The target is a bacterial protein containing a DUF4442 domain. Its site is a helical patch near the N-terminus, where leucines and isoleucines form a hydrophobic surface bordered by arginines.

Target sequence: MKLADLSLASLAGTSRRNTFRDLWDRLHRLPGGKRLFSRIIGIMAPYTATIHAHVEVLERGRAEVTMRDRPGLRNHLSSIHAIALVNLAEIAGNIALSYALPDDARFIVAGLSIEYLKKARGDLRAVCECPVPATSERAEYQIPVSVRDATGAEVARAVLRSLVGPKKQA

Starting binder, a 76-residue minibinder: DDDDDYRLVESVELDFRRKKGRYTIGLFASKNDDDNIKFYVFARRGNKSRLSIFTDEDDFVDFVVDLLRDIFFDDD

Predicted structure:
């Protein structure tokens, strides 16, 4: 194989743009494109991939991510494991903010709080209505995520504390 | 003969600029009157290219994911 010089940074290109947003915008209308985008996140974040999340909606200020119930996600009481709910909430919040960021901004997650409201069974949907940073100036944002079951009932509620700032100068 | 009525639905081009050259991946989907979908992956590296065709969405997605992994992780 003669492709040894590739890196994850090159998937998104080398531009000074929000390449995460650009990738979604290119792929989501293609049949299978949302699934492909969701799988690409798993290439970049292998631990995140363990819940097999699917990005259904991604737009400025909003993300919706689904997770199908399966035996590998369940705790000893046959409910979906609390850590899987944390993973789902974190991906929903992080992709919503990643999509919304100005081209010259980056972020890190400084904290996550989650409240478990109802036993989580069946397929789940995380919904994030995300603040939209106007600039790359350093600031903390509270990123709320609601995790809902198939009936629409909220099973968990999370808030990510995300520190937005300018990208590092290369 | 089933292929005669396929029409393009969507296309996406992904370009990757690497130190050893440019890689291009073209992703296409087409549909016929019976709502059968064909998926196409055009991959180019330098002057070598390959077209792959799929009728199963899972096979298409898996192929593209494997291709991207090869670009990003293999032997760098």
């Amino acid at each position: 194989m003669k492709l040894a010089d590739l890196s994850l940074a090159s998937l998104a290109g080398t531009s000074r743009r929000n390449t995460f947003r650009d990738l979604w915008d290119r792929l989501h209308r293609l049949p299978g494109g949302k699934r492909l985008f969701s799988r690409i996140i798993g290439i970049m974040a292998p631990y995140t991939a363990t819940i097999h999340a699917h990005v259904e909606v991604l737009e400025r200020g909003r993300a919706e991510v689904t997770m199908r119930d399966r035996p590998g996600l369940r705790n000893h009481l046959s409910s979906i494991h609390a850590i899987a709910l944390v993973n789902l909430a974190e991906i929903a919040g992080n992709i919503a903010l990643s999509y919304a960021l100005p081209d010259d901004a980056r972020f890190i997650v400084a904290g996550l709080s989650i409240e478990y409201l109802k036993k989580a069974r069946g397929d789940l949907r995380a919904v994030c209505e995300c603040p939209v940073p106007a600039t790359s100036e350093r600031a903390e944002y509270q990123i709320p995520v609601s995790v809902r079951d198939a009936t629409g009932a909220e099973v968990a509620r999370a808030v990510l504390r995300s520190l937005v700032g300018p990208k590092k100068q290369a | 003969d089933d292929d005669d009525d396929y029409r393009l639905v969507e296309s996406v081009e992904l370009d990757f600029r690497r130190k050893k050259g440019r890689y291009t991946i073209g992703l296409f989907a087409s549909k016929n009157d019976d709502d059968n979908i064909k998926f196409y992956v055009f991959a180019r590296r330098g002057n070598k290219s390959r077209l792959s065709i799929f009728t199963d969405e899972d096979d298409f997605v898996d192929f593209v994911v494997d291709l991207l992994r090869d670009i990003f992780f293999d032997d760098d």

The binder presents three strands and a helix. Its strands cover target R26, L27, L30 and P31, while its helix lies along target L36, I40 and I43 and forms salt bridges with target R35 and R39. All structures and outcomes here are computed, and none has been tested experimentally. Substitutions are in the binder, and each mutant is built on and compared with the incumbent, the best design so far.

With R18K+V64T+V65R, predicted affinity falls sharply. The model finds no convincing pose, so any explanation rests on the old contacts. Binder R18 only grazes the target, but helix residues V64 and V65 rest on target L36 and R39. A hydroxyl beside the leucine and a positive charge facing the arginine could both be costly.

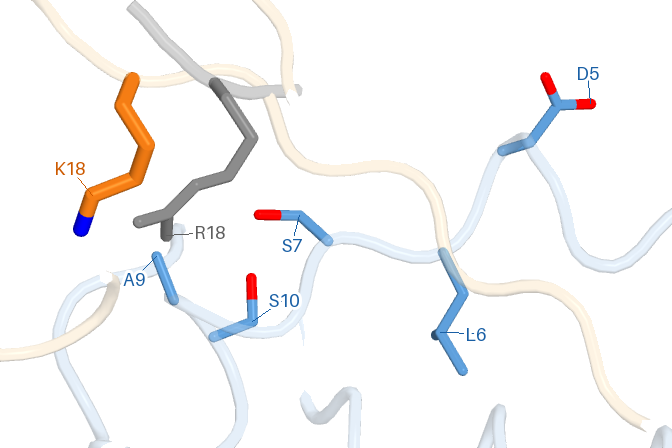
R18K near target D5 and S7, with the old side chain gray, the new one orange and target residues blue. The close-ups each come from a single predicted structure, whose polar contacts are dashed; a bond that most other predictions lack is treated as absent in the text.

Y23W+L68W also brings a large fall in predicted affinity. Binder position 23 makes no lasting contact either way. On the helix, L68 sits against target I40, whereas W68 lies among target L27, L30, G32 and L36 and hydrogen-bonds to the backbone of target P31. These contacts belong to a different pose, suggesting that the indole is too bulky for the original fit.

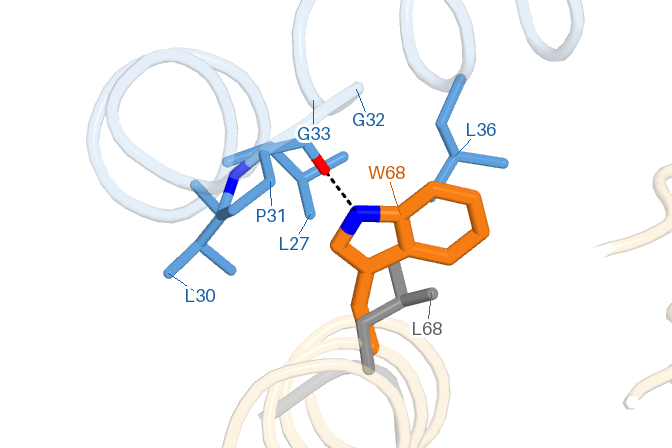
L68W with target L27, L30, P31 and L36, the old binder overlaid on the new pose.

Predicted affinity falls steeply for R18Q+V64E. The pose shifts, and binder Q18 finds no steady partner. E64 still meets target L36, but puts a carboxylate against a hydrocarbon side chain, probably paying to shed water without gaining a compensating charge.

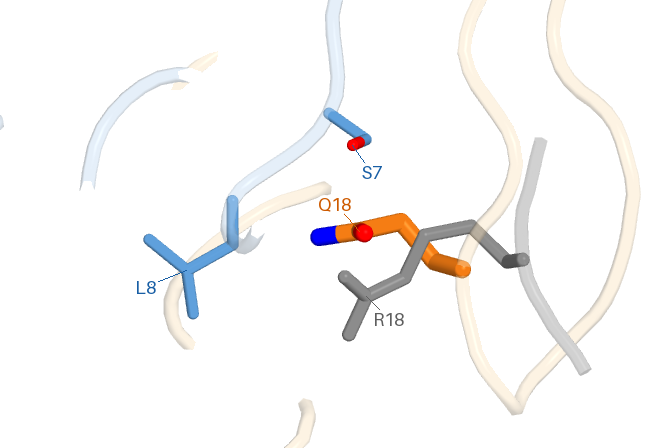
R18Q near target S7 and L8, the old binder overlaid on the new pose.

A29K+F39L+D62L sends predicted affinity far down. No reliable pose emerges. In the incumbent, binder A29 and F39 touch target P31 from neighbouring strands, and binder D62 pairs with target R39. The mutant puts a long, charged side chain by the proline, removes an aromatic ring and gives up a salt bridge, any of which could matter.

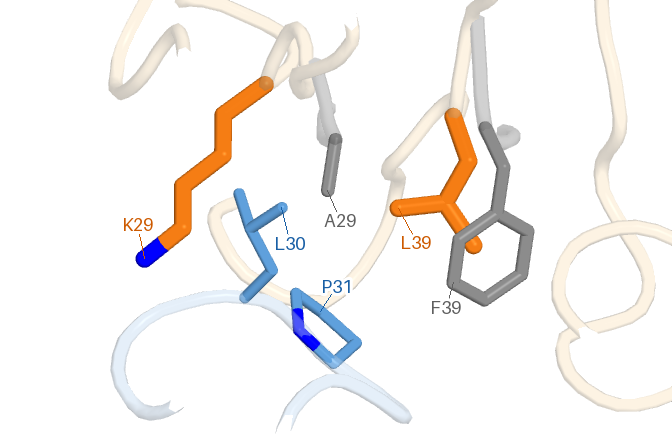
F39L and A29K beside target L30 and P31.

With F39W+F72K, predicted affinity rises, and this mutant becomes the incumbent. Binder W39 keeps the contact with target P31 and adds a hydrogen bond to its backbone, which an indole NH can donate and a phenyl ring cannot. The pose shifts, and helix position 72 trades target S7 for I43, against which lysine can lay its aliphatic stem. Either substitution could account for the gain.

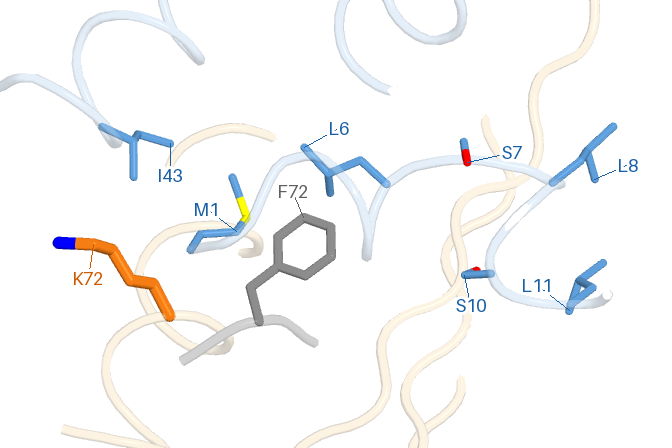
F72K among target L6, S7 and I43.

Predicted affinity rises for R18Q+L27I+L68V, which takes over as incumbent. Binder Q18 now rests on target L3 and hydrogen-bonds to its backbone, while the backbones of binder D15 and R17 bond to that of target M1. The smaller V68 keeps target I40 and adds L3 and I43. Binder I27 stays on target L30, joined there by binder V12. Together the substitutions appear to let the target's N-terminus settle along the first strand. R18Q's presence here also points to V64E as the likelier earlier liability.

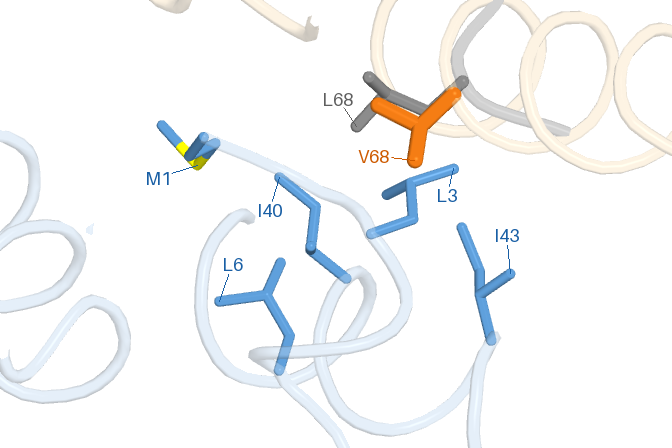
L68V with target L3, I40 and I43.

R17Y+I37V+I71Q lowers predicted affinity. Binder V37 touches target P31 just as I37 does, but Y17 loses the backbone bond to target M1, and the polar Q71 hardly reaches target L3, which I71 packs against. Binder F16 also lets go of target M1, and binder Q18 of target L3. A loosened hold on the N-terminus is the likely cost.

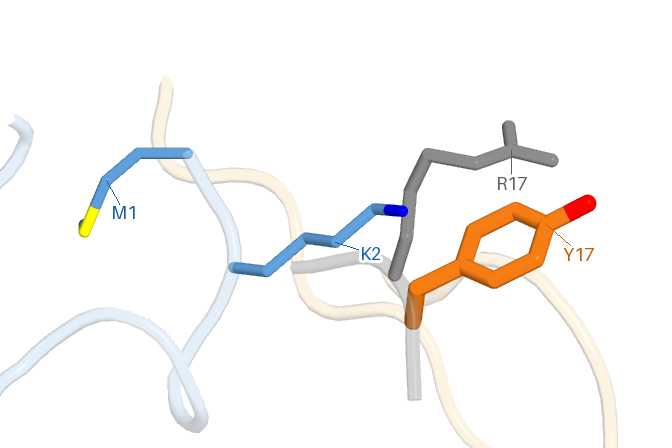
R17Y beside target M1 and K2.

For V12Y+R17V, the fall in predicted affinity is large. On the first strand, Y12 keeps target R26 and L27 but exchanges L30 for L23. Binder V17 merely brushes target K2 and makes no backbone bond to target M1. Binder F16 loses M1 too, and Q18 and V68 lose their respective hydrogen bond and packing with target L3. Backbone bonds need no particular side chain, so the substitutions may act by altering how the strand sits.

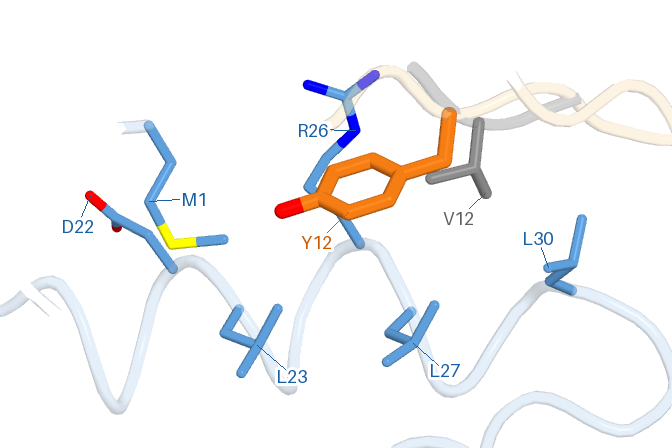
V12Y with target L23, R26, L27 and L30.

L14Y+R69A makes predicted affinity fall. Binder Y14 leaves target L27 for L23 and R26, hydrogen-bonding to the L23 backbone. A69 removes a positive charge near target R39 but is too short to cover target I43, which binder K72 now touches. Binder V12 comes off target L30 and binder Q18 off target L3, and these losses apparently outweigh the new bond and the relieved repulsion.

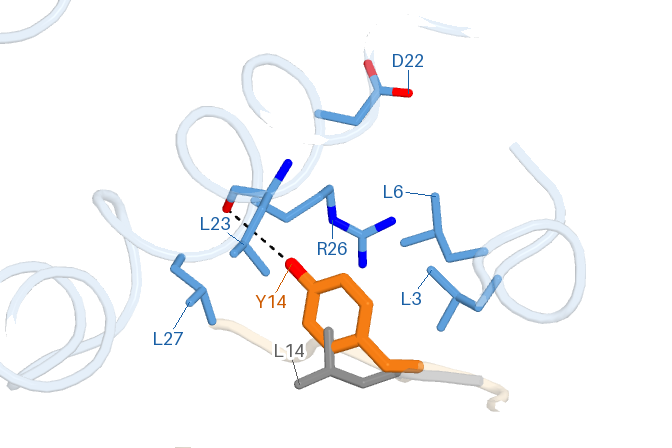
L14Y with target L23, R26 and L27, the old binder overlaid on the new pose.

Predicted affinity holds about level with E10I+I37W, and the incumbent stays. Binder I10 lies on target R29 and L30 as the glutamate does, and W37 replaces isoleucine against target P31. Binder V61 picks up target G32 and binder K72 target I43, while binder V12 loses target L27. Extra hydrophobic bulk at these strand positions seems to be accommodated without reward.

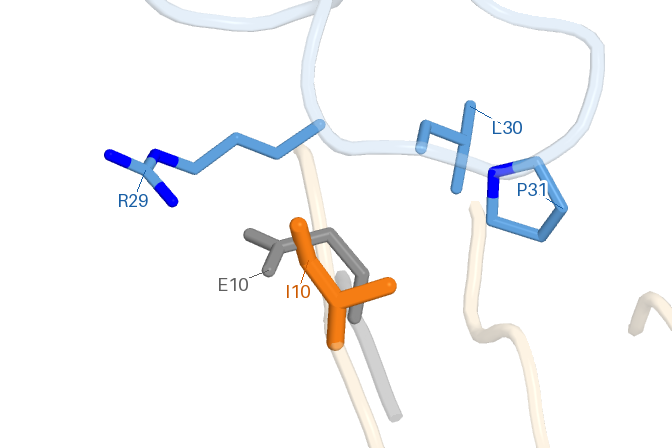
E10I beside target R29, L30 and P31.

E13F+I37A+V61I leaves predicted affinity essentially unchanged, so it is not kept. The backbone of binder F13 hydrogen-bonds to target R26, A37 still touches target P31, and the longer I61 reaches target L36 as well as R35. Binder E10 gains a salt bridge with target R29, but binder V12 loses target L27 and binder F60 moves from target L30 to L36. The changes may simply cancel, and position 37 appears indifferent to size.

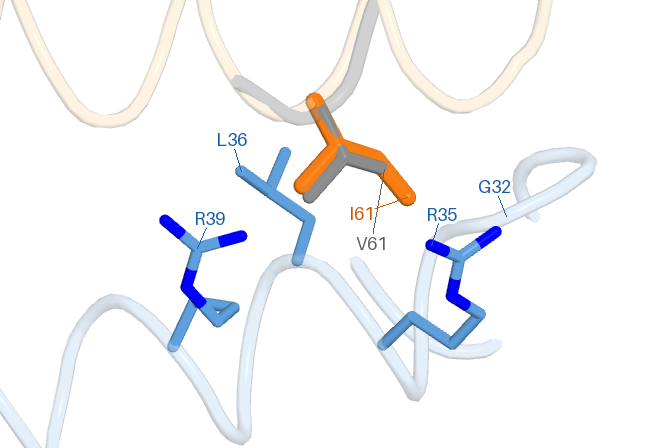
V61I with target R35 and L36.

A steep fall in predicted affinity follows F16Y+D62L. Binder F16 packs on target M1 and L3, but Y16 holds neither, perhaps because its hydroxyl suits these nonpolar neighbours poorly. The adjacent backbone bonds to both residues disappear as well. On the helix, L62 cannot replace the salt bridge to target R39, so separate parts of the interface suffer at once.

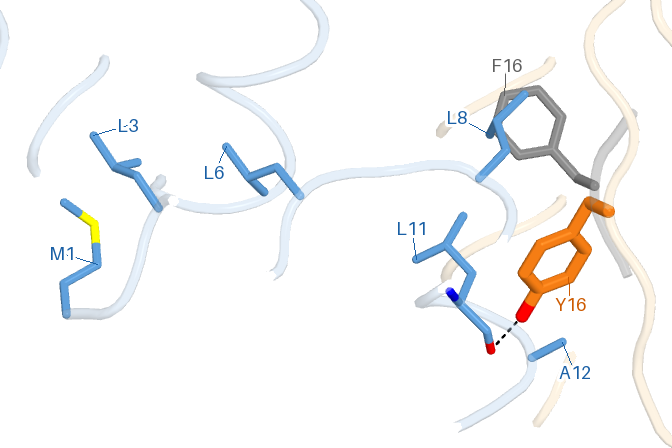
F16Y near target M1, L3 and L6.

With F16L+Q18K+W39Y, predicted affinity falls. Binder Y39 preserves both the packing and the hydrogen bond at target P31, making it the least likely cause. Neither L16 nor K18 keeps a steady contact, and binder D15 and R17 no longer bond to target M1. Leucine is hydrophobic but may lack the shape and reach of phenylalanine.

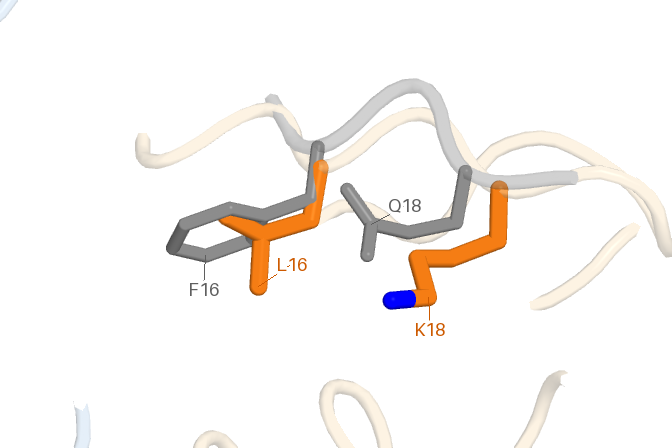
F16L and Q18K, the old binder overlaid on the new pose, with no target residue close enough to draw.

Predicted affinity falls under L14F+F16Y+Q18E. Binder F14 spreads over target L23, R26 and L27, but nearby V12 loses target L27 and L30, possibly through crowding. Binder Y16 only skims target S7, and E18, lacking glutamine's amide donor, has no steady partner. As with the other replacements of F16, the grip on target M1 and L3 weakens.

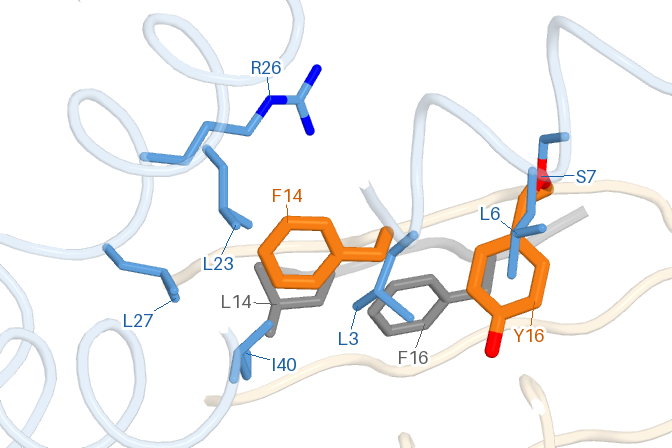
L14F and F16Y with target L3, S7, L23, R26 and L27.

I27L+W39N causes predicted affinity to fall heavily. The pose shifts: binder position 27 moves from target L30 to L36 and I40, and N39 abandons target P31 and scarcely touches target I43. The backbone bonds from binder R17 and Q18 to the N-terminus go too. Since leucine at 27 is present in earlier incumbents, the loss of the aromatic ring at 39 is the stronger suspect.

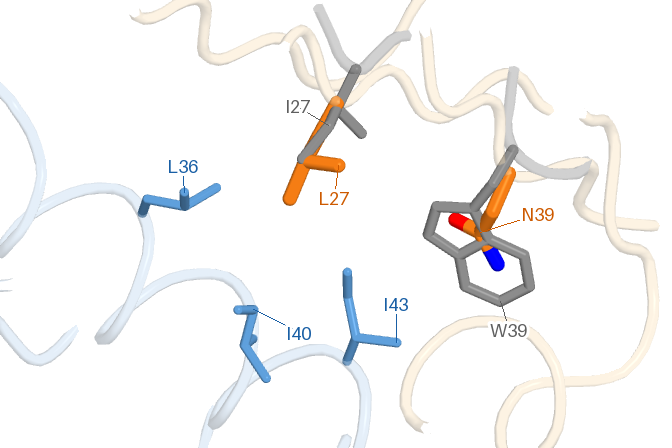
I27L and W39N with target L36, I40 and I43, the old binder overlaid on the new pose.

The best design overall carries R18Q+L27I+F39W+L68V+F72K. Its predicted affinity is far above that of the start, and its interface is modelled with confidence.

Final binder: DDDDDYRLVESVELDFRQKKGRYTIGIFASKNDDDNIKWYVFARRGNKSRLSIFTDEDDFVDFVVDLVRDIKFDDD

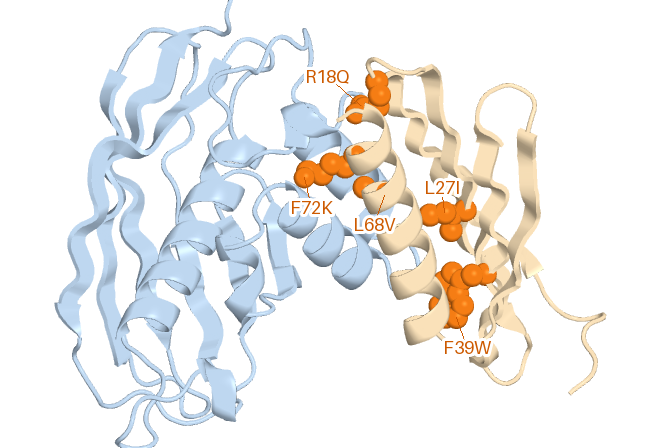
The final complex, with the target pale blue, the binder pale orange and side chains that differ from the start as orange spheres.

The predictions favor a binder that holds the target's N-terminus, the L30–P31 loop and the following helix together. For target M1 and L3, that means backbone pairing along binder positions 15 to 17, phenylalanine at 16, arginine retained at 17, glutamine at 18 and a hydrophobic residue at 71. At target P31, they favor an aromatic hydrogen-bond donor at binder position 39, with tryptophan the best supported.

Compact aliphatic side chains suit the rest: binder V12, L14 and I27 against target L27 and L30, and binder V64, V65 and V68 against target L36, R39, I40 and I43. Acidic binder residues at 57, 58 and 62 complement target R35 and R39. Positions 10 and 37 appear permissive.

Because every substitution is tested in company, these preferences remain inferences. The predictions argue against aromatic bulk at binder positions 12, 14 and 68, polar residues at 64, a small polar residue at 39, removing the acid at 62, and any new contact that costs the hold on target M1 and L3.